The target was urease subunit gamma from Acinetobacter baylyi: MELNPTEKDKMLIFTAGLVAERRKARGLKLNYPEAVAFISAALLEGARDGMSVAELMHYGTTLLSKSDVMDGVAEMIAEVQVEATFPDGSKLVTVHQPIV

The starting antibody Fv, with its heavy (HC) and light (LC) chains each numbered sequentially, was: VH: EVQLLESGGGLVQPGGSLRLSCAASGFNFDAYAMSWVRQAPGKGLEWVSSINDNGERTYYADSVKGRFTISRDNSKNTLYLQMNSLRAEDTAVYYCARLLGKRSLVLFAMDVWGQGTTVTVSS VL: QAVLTQPASLSASPGASASLTCTLRSGDGAELESVYWYQQKPGSPPQYLLRYYSDSHKQQGSGVPSRFSGSKDASANAGILLISGLQSEDEADYYCMILHDNAMVFGGGTKLTVL

All structures were modeled, and every effect on binding is an estimate from those models that has not been checked by experiment.

The first round combined LC S34T+N102Y. LC S34, in CDR-L1, had hydrogen-bonded to target E55, and LC N102, in CDR-L3, to H58 on the same target helix. Predicted binding was essentially unchanged, and the starting design remained the parent sequence. Each new side chain lay against the same target residue as before, but without the hydrogen bond. The added packing may have made up for the lost polar contacts.

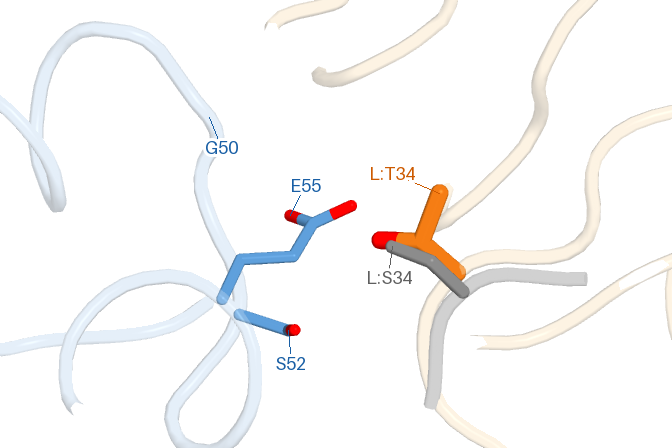
LC S34T near target G50, S52 and E55, with the old side chain in gray, the new one in orange and target residues in blue. Only one of the repeated predictions is pictured each time, with dashes for its possible hydrogen bonds; a bond that most other predictions lack is treated as absent in the text.

Round 2 tried LC S34N alone, replacing the serine bonded to target E55 with a longer amide. The variant ranked level with the parent sequence and was not kept. Asparagine bonded to both target E55 and the backbone of target G50, while the framework residue LC R51 lost its salt bridge to the first and its hydrogen bond to the second. One side chain had apparently just taken over the partners of another.

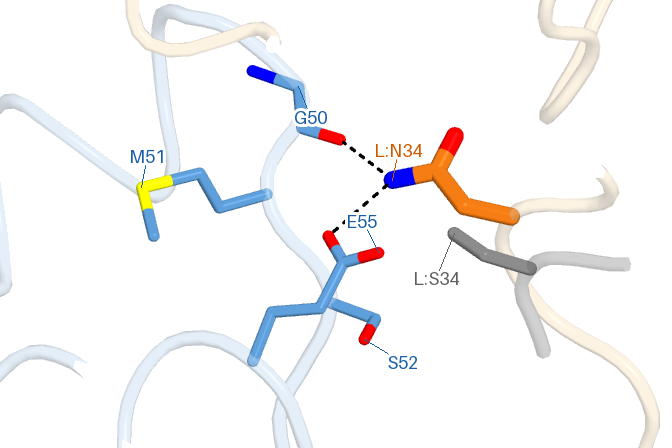
LC S34N with target G50, M51, S52 and E55.

Round 3 made HC L107P in CDR-H3, where leucine had rested against target M51 and Y59. Predicted binding was stronger, and this design became the parent sequence. Proline retained only the contact with target M51, so the contacts did not explain the gain. Its ring restricts the backbone and may have favored a loop shape suited to the site.

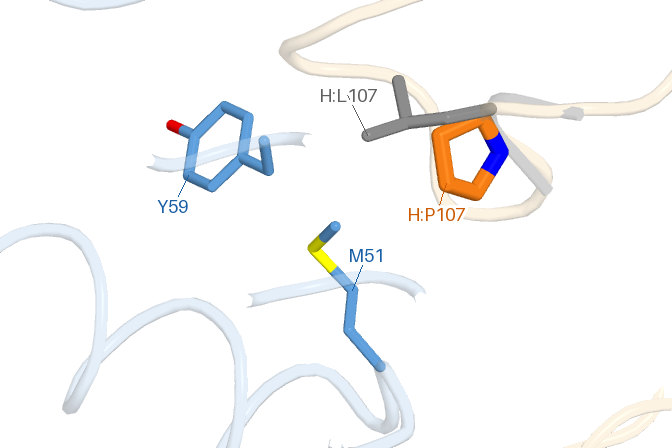
HC L107P beside target M51 and Y59.

In round 4, HC F108H was paired with LC Y53W. The CDR-H3 phenylalanine had covered target E55 and H58, while the CDR-L2 tyrosine had touched target S52 and P87 and hydrogen-bonded to target D88. Predicted affinity decreased sharply, and the pair was dropped. The antibody could no longer be placed reliably on the target. Histidine may have been too polar or tryptophan too bulky, but their effects could not be separated.

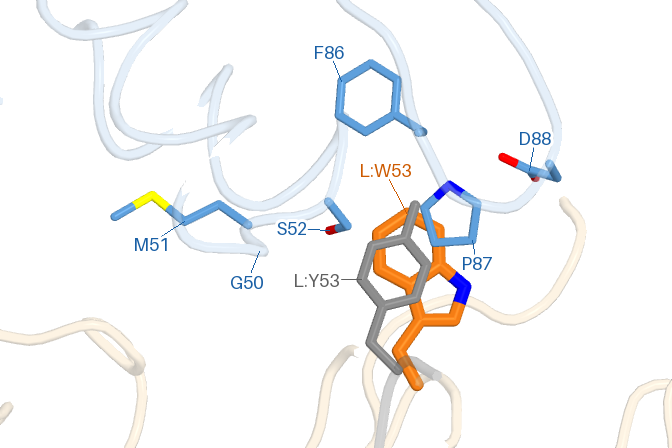
LC Y53W among target G50 to S52 and F86 to D88.

Round 5 tested HC Y59N + LC Y53E. HC Y59, in CDR-H2, had leaned on target H58 and bonded to target T61, and LC Y53 had met target S52, P87 and D88. The design ranked far lower and was discarded. Its modeled position was too uncertain for contacts to be read. Removing two aromatic rings plausibly cost packing, and a glutamate near target D88 could have added repulsion.

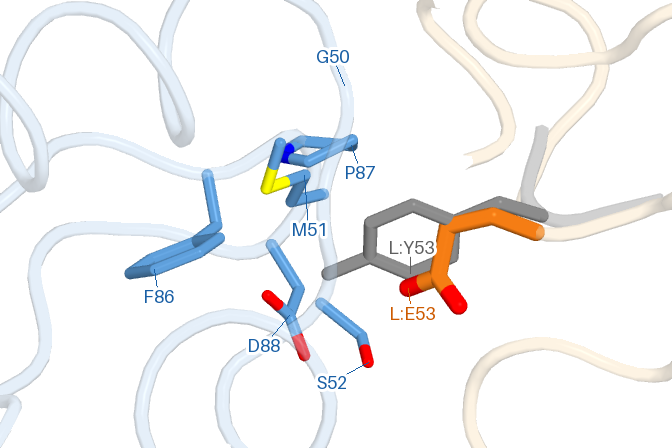
LC Y53E with nearby target residues, including S52, P87 and D88.

Round 6 introduced HC K102P + LC M104W. The lysine, in CDR-H3, had lain against target Y59 and bonded to the backbone of target T62. The methionine, in CDR-L3, had made no consistent contact. The pair was predicted to strengthen binding, and both changes entered the parent sequence. Proline stayed against target Y59, and tryptophan reached target H58. HC F108 also gained contact with target Y59, although LC Y53 lost its bond to target D88. The large indole may have filled space beside the histidine, but this round alone could not assign the credit.

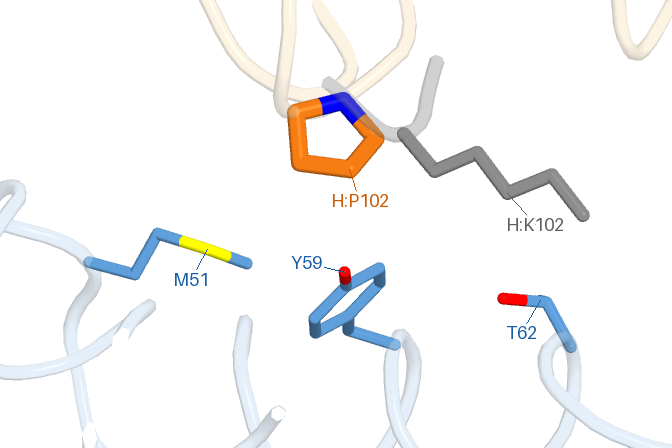
HC K102P next to target M51, Y59 and T62.

Round 7 made HC N54S at a CDR-H2 position with no persistent target contact. Predicted affinity stayed about the same, and the parent sequence was retained. Serine found no steady partner either, which probably explains why exchanging one small polar residue for another mattered little.

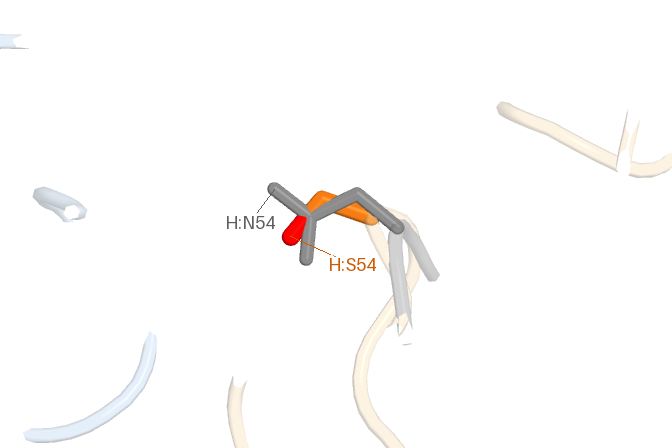
HC N54S, with no target residue close enough to be drawn.

Round 8 altered CDR-L1 with LC E33L+Y36K. The glutamate had sat against target S52 and V53, hydrogen-bonding to S52 and to the backbone of target V53 and A54. The tyrosine had bonded to target E55. Predicted binding was much weaker, and neither change was kept. No dependable arrangement of the complex emerged. A carboxylate suits the exposed backbone NH groups at the start of a helix, and leucine cannot bond to them, so LC E33L was a plausible cause, though the lysine may have contributed.

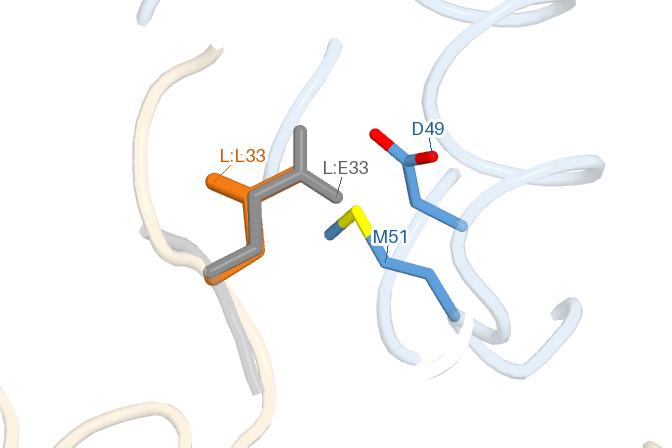
LC E33L near target D49 and M51, with the earlier binder overlaid on the new pose.

Round 9 brought in HC A33E+N52T, in CDR-H1 and CDR-H2 respectively. Neither original residue had engaged the target consistently. The result was superior by the score and became the parent sequence. Glutamate lay against target H58 and hydrogen-bonded to it, while threonine touched target T62. Two idle positions had joined the interface without displacing other contacts, which likely explained the gain, although neither change was tested alone.

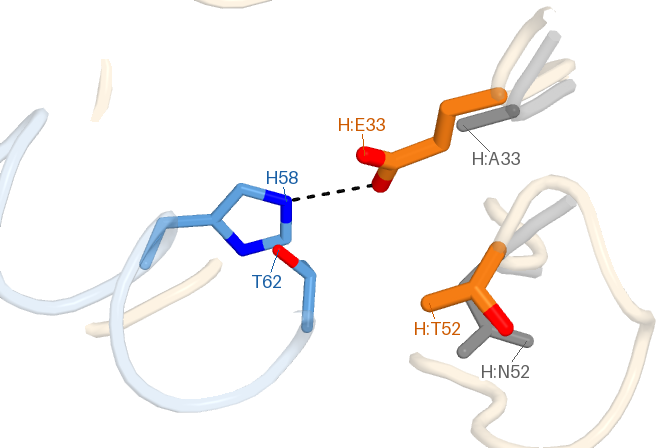
HC A33E+N52T with target H58 and T62.

Round 10 made LC W104M, restoring methionine where tryptophan had pressed against target H58. Predicted affinity decreased, so tryptophan stayed. Methionine again made no steady contact, and HC E33, T52 and P102 lost their packing against target H58, T62 and M51, respectively. This single change isolated a benefit of tryptophan over methionine, perhaps from both its own contact and support for the neighboring heavy chain.

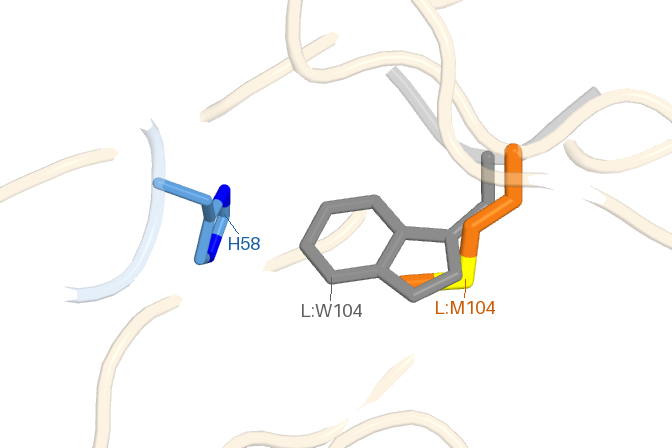
LC W104M beside target H58.

Round 11 combined HC P102M + LC S54W. In the parent sequence the proline touched target M51 and Y59, and the serine, in CDR-L2, touched target P87. The design was comparable by the score and was not adopted. Both larger side chains kept those contacts, with methionine adding target D49 and tryptophan adding target D88. Hydrogen bonds from HC E56 to target S65 and from LC E33 to the target V53 backbone disappeared, possibly cancelling any benefit.

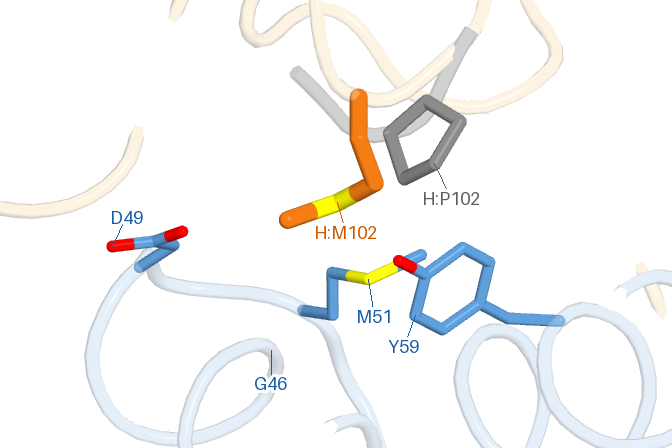
HC P102M among target G46, D49, M51 and Y59.

Round 12 tried HC E56L + LC Y53S. The CDR-H2 glutamate had touched and hydrogen-bonded to target S65, and the tyrosine had spanned target M51, S52 and P87. These changes were predicted to weaken binding and were set aside. Leucine only grazed target S65 and V100, and serine scarcely reached target G50. Either loss could have mattered, though round 11 had shed the bond to target S65 with no net penalty, which cast more suspicion on the missing ring.

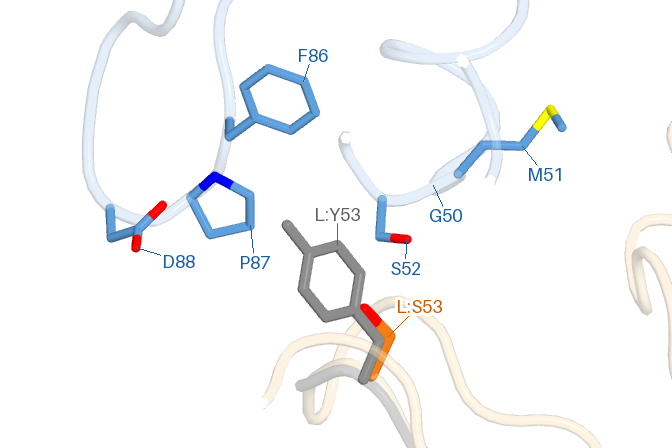
LC Y53S with the target loop residues G50 to S52 and F86 to D88.

In round 13, LC Y36R+W104L replaced the tyrosine bonded to target E55 and the tryptophan lying against target H58. Predicted binding hardly moved, and the parent sequence stood. Arginine formed a salt bridge with target E55, and LC E33 gained one with target K91, whereas leucine had no stable contact. As in round 10, HC E33 and T52 lost packing. The new charge pairs may have compensated for removing the tryptophan.

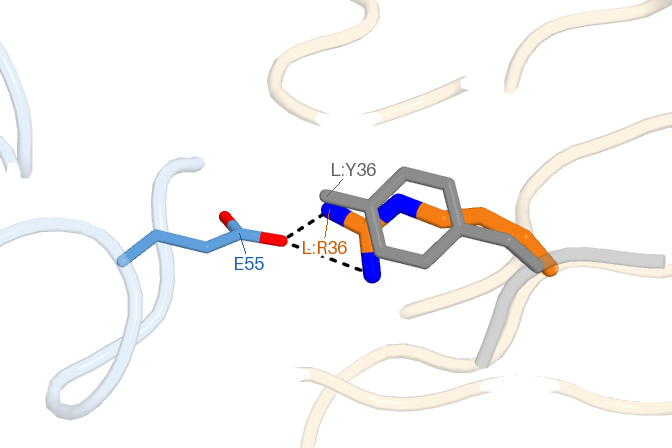
LC Y36R facing target E55.

Round 14 tested LC Y36N+N102L, at positions that had hydrogen-bonded to target E55 and H58, respectively. The variant ranked alongside the parent sequence and was not carried forward. The short asparagine lost steady contact with the target, while leucine spread across target M57, H58 and T61. The bond from LC Y36 therefore seemed dispensable, at least with broader nonpolar contact nearby.

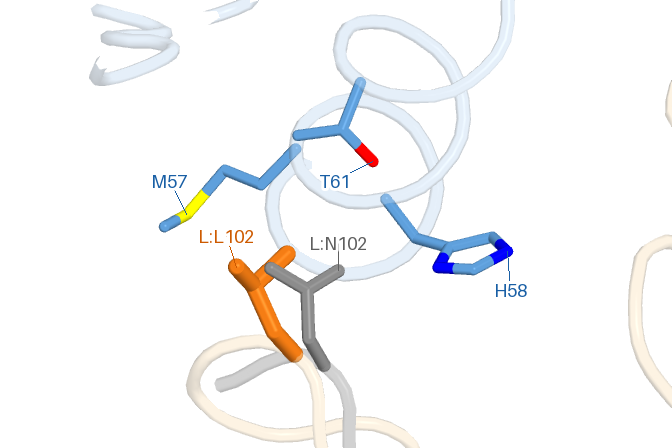
LC N102L with target M57, H58 and T61.

Round 15 joined HC Y59H + LC Y36R. The HC tyrosine had contacted target H58 and bonded to target T61, and the LC tyrosine had bonded to target E55. The combination was inferior by the score and was dropped. Arginine again formed its salt bridge, but histidine only brushed target H58 and made no bond to target T61. Since the arginine had been tolerated in round 13, albeit with a different companion, the smaller ring at HC 59 was the likelier cause.

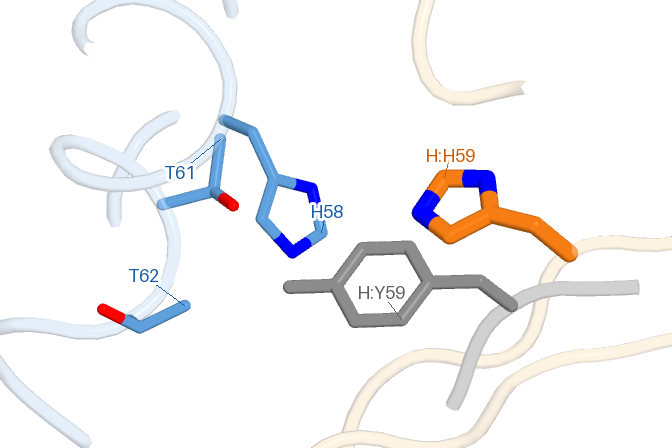
HC Y59H near target H58, T61 and T62.

Round 16 made LC L99W in CDR-L3, where leucine had nestled against target E55 and H58. Predicted binding was weaker, and leucine was retained. Tryptophan touched target A54 and H58 but no longer E55, while HC T52, E56 and Y59 lost interactions with target T62, S65 and T61, respectively. The bulkier ring may have nudged the target away from CDR-H2.

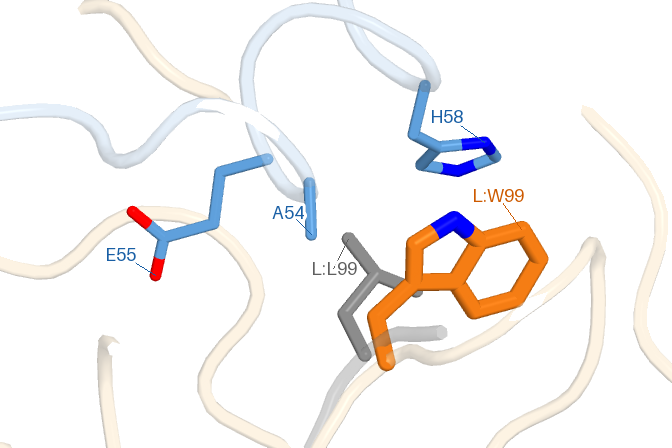
LC L99W beside target A54, E55 and H58.

Round 17 made HC P102K, returning lysine to the place where proline touched target M51 and Y59. Predicted affinity was little changed, and proline remained. Lysine kept both contacts and added a salt bridge to target D49, perhaps offset by lost CDR-H2 interactions with target T61, T62 and S65. Together with round 10, this suggested that LC M104W had supplied most of the gain in round 6.

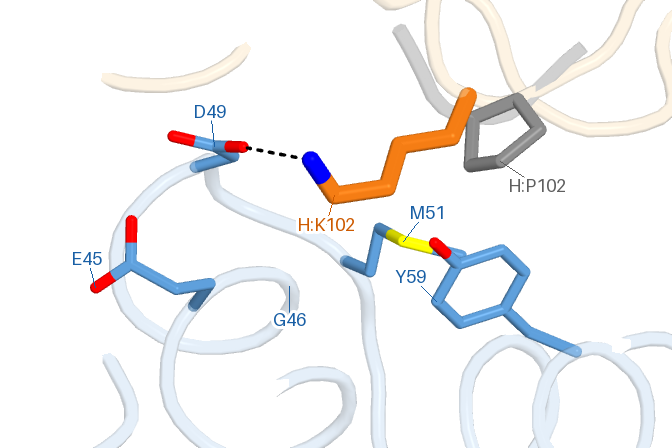
HC P102K with target E45, G46, D49, M51 and Y59.

The best design was the one from round 9, carrying HC A33E+N52T+K102P+L107P and LC M104W. It ranked far higher than the starting design, and its interface was modeled with confidence.

Its sequence was: VH: EVQLLESGGGLVQPGGSLRLSCAASGFNFDAYEMSWVRQAPGKGLEWVSSITDNGERTYYADSVKGRFTISRDNSKNTLYLQMNSLRAEDTAVYYCARLLGPRSLVPFAMDVWGQGTTVTVSS VL: QAVLTQPASLSASPGASASLTCTLRSGDGAELESVYWYQQKPGSPPQYLLRYYSDSHKQQGSGVPSRFSGSKDASANAGILLISGLQSEDEADYYCMILHDNAWVFGGGTKLTVL

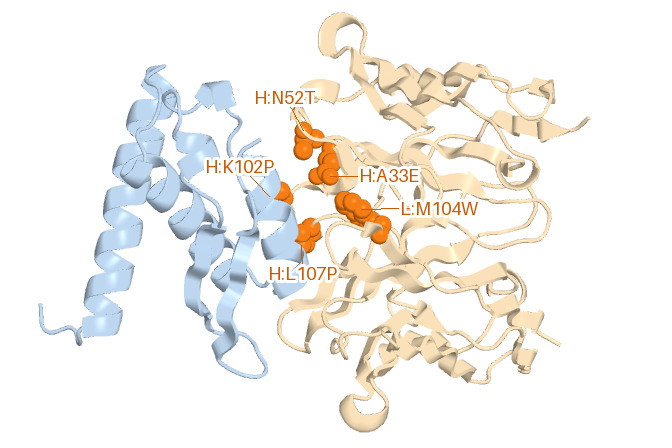
The whole final complex, with the target in pale blue, the binder in pale orange and side chains that differ from the start as orange spheres.

Overall, the predictions favored a binder that surrounded the target helix bearing E55, H58 and Y59. Around target H58, they favored aromatic rings at HC Y59, HC F108 and LC W104, with the more compact leucine at LC 99. Glutamate at HC 33 and threonine at HC 52 helped as a pair, reaching target H58 and T62. Beside target M51, proline was preferred to leucine at HC 107, whereas HC 102 accepted proline, lysine or, in a paired change, methionine.

Polar groups and another ring completed the modeled site. Target E55 was met by a positive charge at LC R51 and by donors at LC S34 and Y36, both of which allowed some substitution. LC E33 bonded to the start of the helix, and LC Y53 lay across the target loops at S52 and P87. At the other end, HC E56 bonded to target S65, and HC R57, which was never varied, held the backbone of target T61, Q97 and P98.

The predictions disfavored tryptophan at LC 99 and a return to methionine at LC 104. Every design that replaced HC Y59 or LC Y53 also ranked lower, as did those replacing HC E56, HC F108 or LC E33, although all of that evidence came from paired changes. An extra salt bridge or larger side chain often brought no predicted gain when existing contacts were lost along the way.